# Mutating a minibinder against an EF-hand domain-containing protein

Target, an EF-hand domain-containing protein: MILKSFKIKSNQKFVERLLKARTAAVSRKKIKSVGVILYLDEFADFEAFRVFFTSIDIRDNRVKIVAYSELDRDNEQLWDTFFNAKDFGWKGKLNRQELQEFVDSEFDLLISYYKSDILELNNMTAQSRANFKVGIADYDQRMYDLIIDVAPKDFNIFAVELKKYLNVLNKI

Starting binder, 69 residues: MINEKELDKKIYQALKELYAKTGDKEKAAEILRKRLEEAAKKYPEDYSLDGESYEDFFDFMLEEIEEEQ

The site combines the target's N-terminal residues M1 to L3, the helical stretch from K4 to K13, and a loop bearing W90, K91 and K93. It mixes hydrophobic side chains with lysines. All structures and binding outcomes here are computed by a predictive model rather than measured.

## Step 1: D56I and E64W

Together, D56I and E64W in binder helix 3 are predicted to weaken binding sharply. D56 had rested against target W90, and E64 had formed salt bridges with target K9 and K13. The mutant cannot be placed reliably, so losing charge complementarity is only a possible cause. The starting design remains the incumbent.

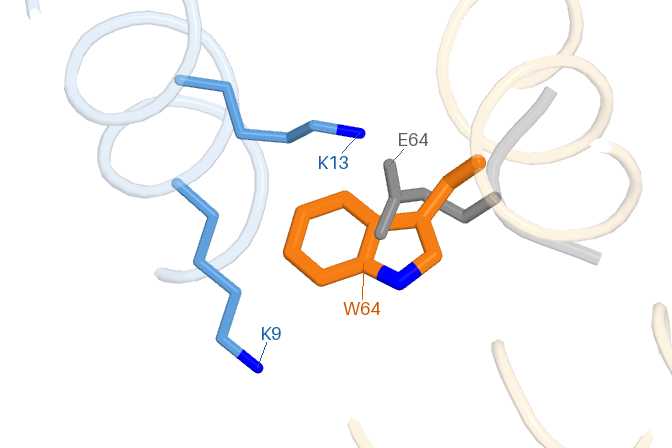
E64W near target K9 and K13, with the old side chain gray, the new one orange and target residues blue. Throughout, dashed lines are the polar contacts of just the one model drawn; the text follows the consensus of the predictions, so the two can differ.

## Step 2: L49I and F57I

With L49I and F57I, predicted affinity rises. Binder loop residue 49 still touches target I2, while the smaller helix 3 residue 57 keeps target W90 but releases L3. Binder L36 now reaches I2, and D56 pairs with target K93, though some other hydrophobic contacts fade. Neither mutation can take sole credit, and both enter the incumbent.

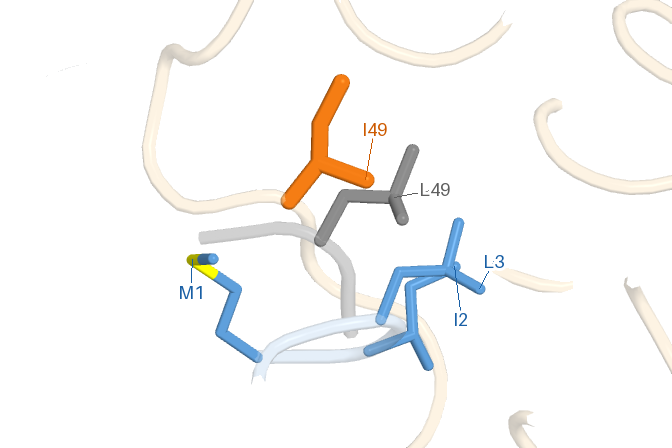
L49I beside target M1, I2 and L3.

## Step 3: Y47W and F60W

The pair Y47W and F60W is expected to reduce affinity greatly. Binder W47 meets target I2 more fully than tyrosine did. In helix 3, F60 had nestled among target F6, K9, S10, K13, W90 and K91; tryptophan loses K13 and may be too bulky. Binder E52 also loses its salt bridge to target K7. Both mutations are dropped.

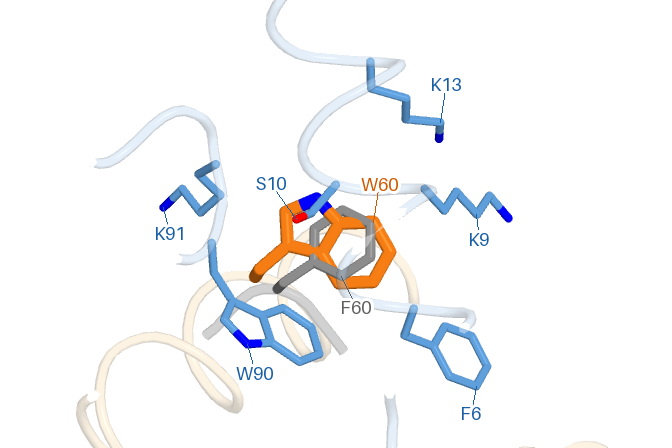
F60W among target F6, K9, S10, K13, W90 and K91.

## Step 4: E52D

For E52D in the binder loop, the predicted effect is positive. Aspartate keeps the salt bridge to target K7, gives up M1, and both hydrogen-bonds to and lies against W90. The shorter chain plausibly positions its carboxylate to serve the lysine and the indole together. D52 joins the incumbent.

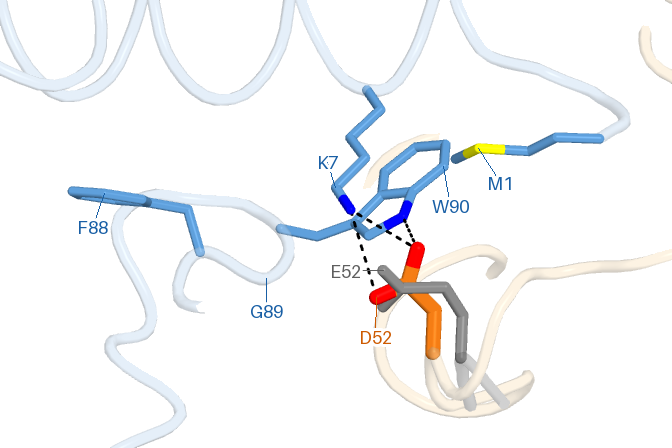
E52D with target M1, K7, F88, G89 and W90.

## Step 5: Y12F and D50E

Y12F with D50E leaves predicted affinity essentially unchanged. Binder residue 12, in helix 1, contacts target F6 with or without its hydroxyl, and either acid at loop position 50 touches target M1. The incumbent stands.

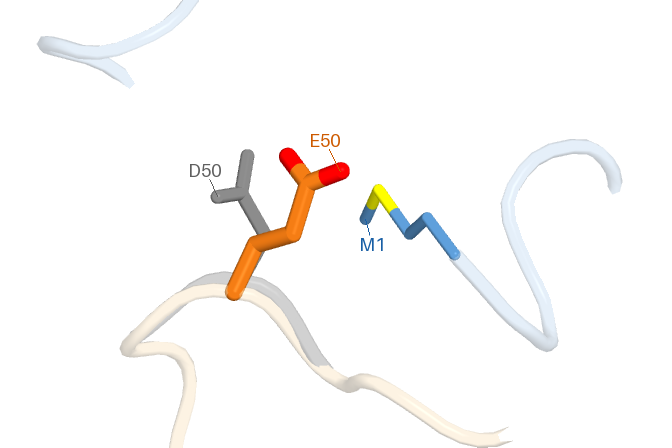
D50E next to target M1.

## Step 6: S48T

S48T is predicted to weaken binding substantially. This binder loop residue makes a backbone-to-backbone hydrogen bond with target I2 both before and after, so the contacts do not explain the result. Threonine's branching might strain the loop. Serine stays.

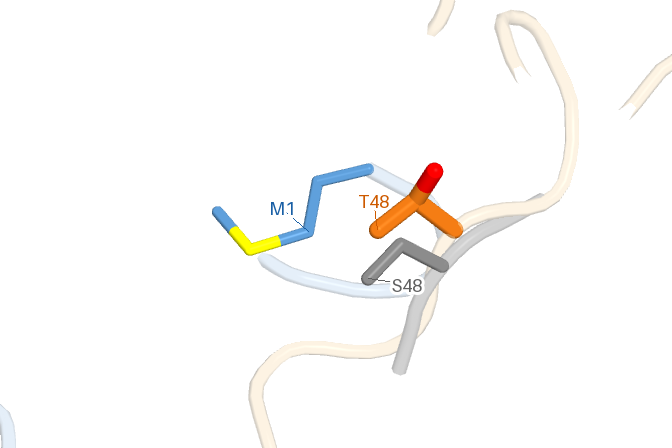
S48T near target M1.

## Step 7: D50G and M61L

Combining D50G and M61L is expected to enhance affinity. Glycine in the binder loop only grazes target M1, which aspartate had leaned on. In helix 3, leucine touches target L3 and F6, whereas the incumbent's methionine reached only L3. Fuller hydrophobic packing or a freer loop could be responsible. Both mutations are carried forward.

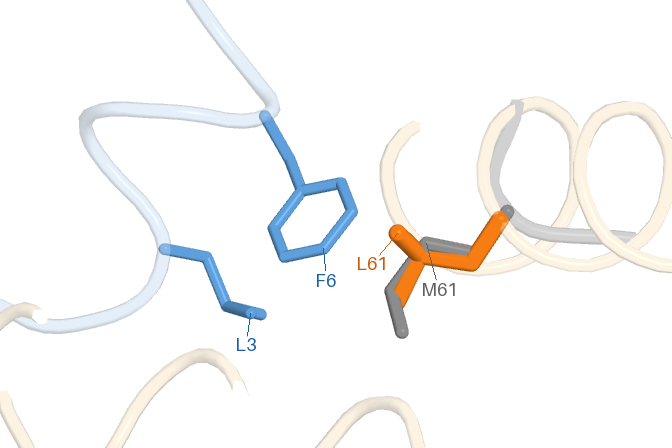
M61L against target L3 and F6.

## Step 8: Y12Q and Y47I

Predicted affinity falls with Y12Q and Y47I. Binder residue 12 still meets target F6, and residue 47 still meets target I2. Each loses an aromatic ring that may cover its hydrophobic partner better, but their effects cannot be separated. Both tyrosines are retained.

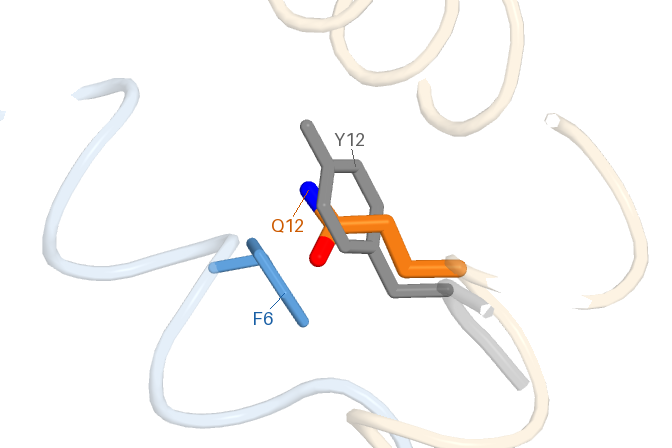
Y12Q beside target F6.

## Step 9: S48A and I57F

S48A plus I57F has a strongly negative predicted effect. Binder A48 preserves the backbone bond to target I2, and F57 adds target I2 and L3 to its contact with W90. More contact is therefore no guarantee: the ring may crowd the interface, or the loop may miss serine's hydroxyl. Neither is kept.

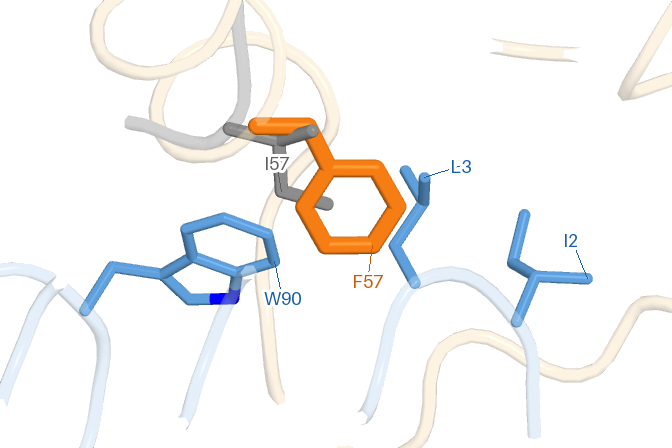
I57F with target I2, L3 and W90.

## Step 10: Y47I and F60D

Y47I and F60D together are expected to reduce affinity steeply. Binder I47 stays on target I2. D60 hydrogen-bonds to target S10 and still touches W90 and K91, but loses F6, K9 and K13. A small, charged group probably suits this pocket poorly, since even lysines offer hydrophobic stems to a ring. The incumbent is unchanged.

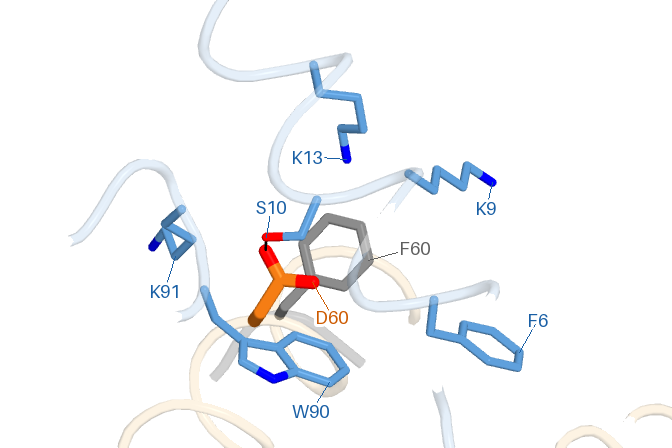
F60D among target F6, K9, S10, K13, W90 and K91.

## Step 11: E4S and Y47F

With E4S and Y47F, predicted affinity drops a long way. Binder E4, in helix 1, had only brushed target M1 and K4, and serine makes no lasting contact. Binder F47 largely withdraws from target I2. These modest changes do not readily explain so large a loss. The pair is discarded.

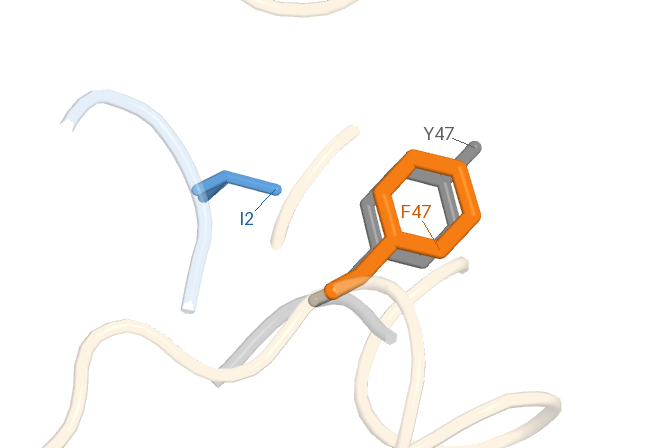
Y47F near target I2.

## Step 12: S48T and D52L

The combination of S48T and D52L is predicted to weaken binding severely. Binder T48 keeps the backbone bond to target I2, but L52 loses the links to target K7 and W90 and finds no stable partner. S48T was already costly alone, so leucine's share is unclear here. Neither is adopted.

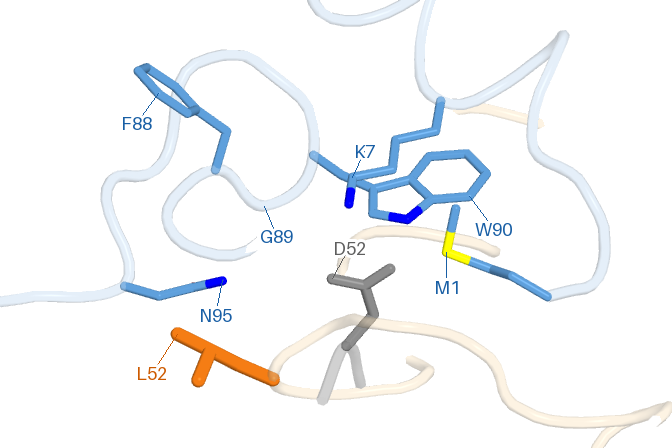
D52L near target M1, K7, F88, G89, W90 and N95.

## Step 13: I49V and E63Q

The predicted effect of I49V with E63Q is neutral. Binder V49 still contacts target I2, and in helix 3 a hydrogen bond from Q63 replaces the salt bridge to target K91. Both positions appear to tolerate conservative changes. The incumbent holds.

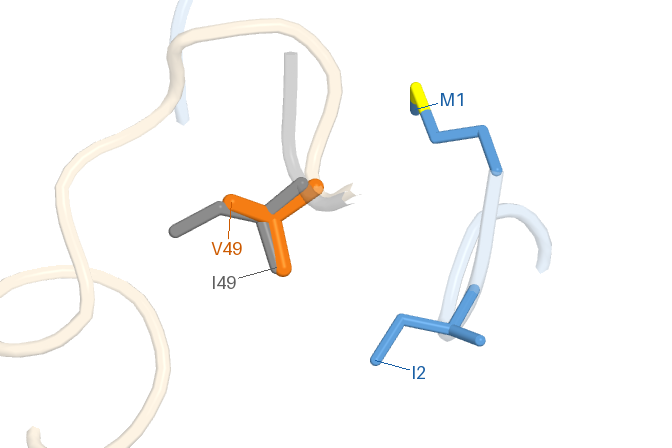
I49V beside target M1 and I2.

## Step 14: D52L

D52L alone is expected to reduce affinity greatly. The binder's leucine lies against target K7 and W90 but can form neither the salt bridge nor the hydrogen bond. This suggests that the polar interactions matter more than simple packing here. Aspartate remains.

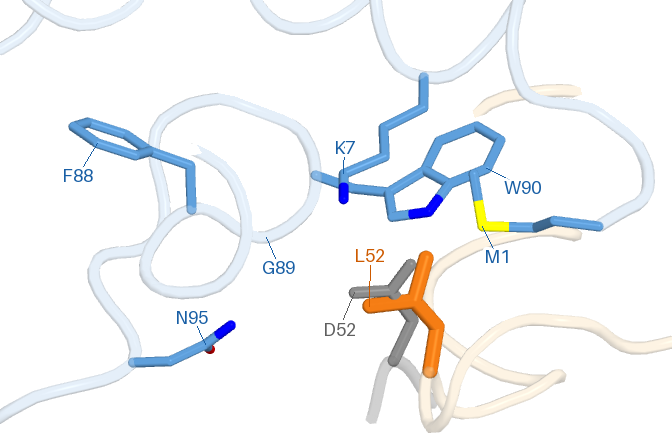
D52L alone, with target M1, K7, F88, G89, W90 and N95.

## Step 15: E45Q and D59N

Predicted affinity holds about level with E45Q and D59N. Binder loop residue 45 only skims target M1 in either form. In helix 3, N59 gives up the salt bridge to target K91, perhaps cheaply because binder E63 can pair with the same lysine. The incumbent is retained.

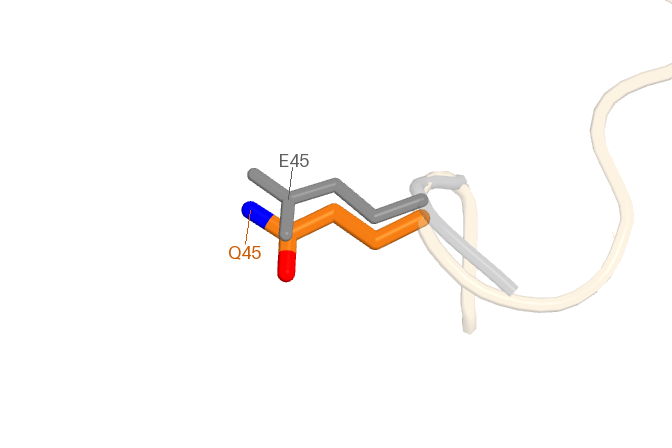
E45Q, with no target residue close enough to be drawn.

## Step 16: Y47F

On its own, Y47F is predicted to weaken binding. Without the hydroxyl, the binder's ring scarcely reaches target I2, so that group may help hold it in place. The loss is milder than in step 11, suggesting that E4S contributed there. Tyrosine stays.

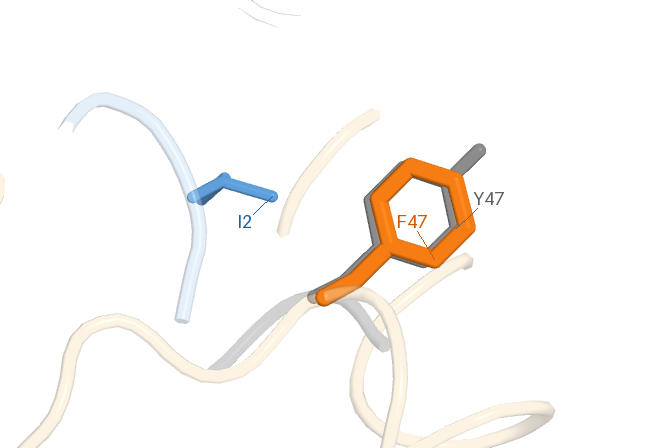
Y47F alone, beside target I2.

## Step 17: L61Q

L61Q has a large negative predicted effect. Binder Q61 keeps target L3 but loses F6, and a polar amide is probably ill suited to this hydrophobic patch. Leucine is retained.

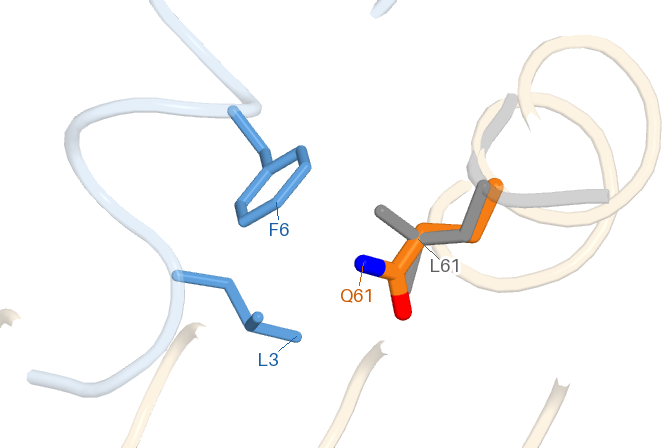
L61Q near target L3 and F6.

## The final design

The best design is the incumbent from step 7, carrying L49I, D50G, E52D, F57I and M61L. It is predicted to bind far more strongly than the start, with a confidently modelled interface.

Final binder: MINEKELDKKIYQALKELYAKTGDKEKAAEILRKRLEEAAKKYPEDYSIGGDSYEDIFDFLLEEIEEEQ

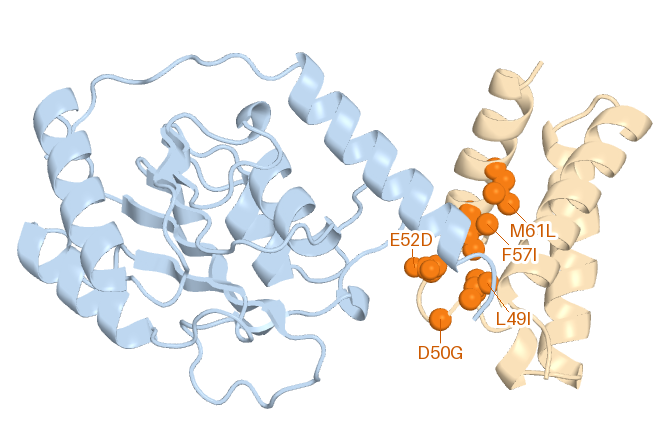
The final complex, with the target pale blue, the binder pale orange and side chains that differ from the start as orange spheres.

## What this target wants from a binder

The predictions favor hydrophobic cover for target I2, L3 and F6, supplied by binder L7, I11, Y12, L36, Y47, I49 and L61. Binder F60 sits between the target's helix and W90, with I57 also against that tryptophan. Binder S48 bonds to the backbone of target I2, and D8, never varied, to that of L3 and K4.

Around this core they favor acids facing lysines. The clearest case is a short aspartate at binder position 52, engaging target K7 and W90. Binder D56 pairs with target K93, and E64 and E67 with K13, while the acids at 59 and 63 each seem replaceable by an amide.

The predictions argue against threonine at binder position 48, phenylalanine at 47, leucine at 52 and glutamine at 61. Replacing F60 or restoring F57 also looks unfavorable, though those changes were tested only alongside other mutations.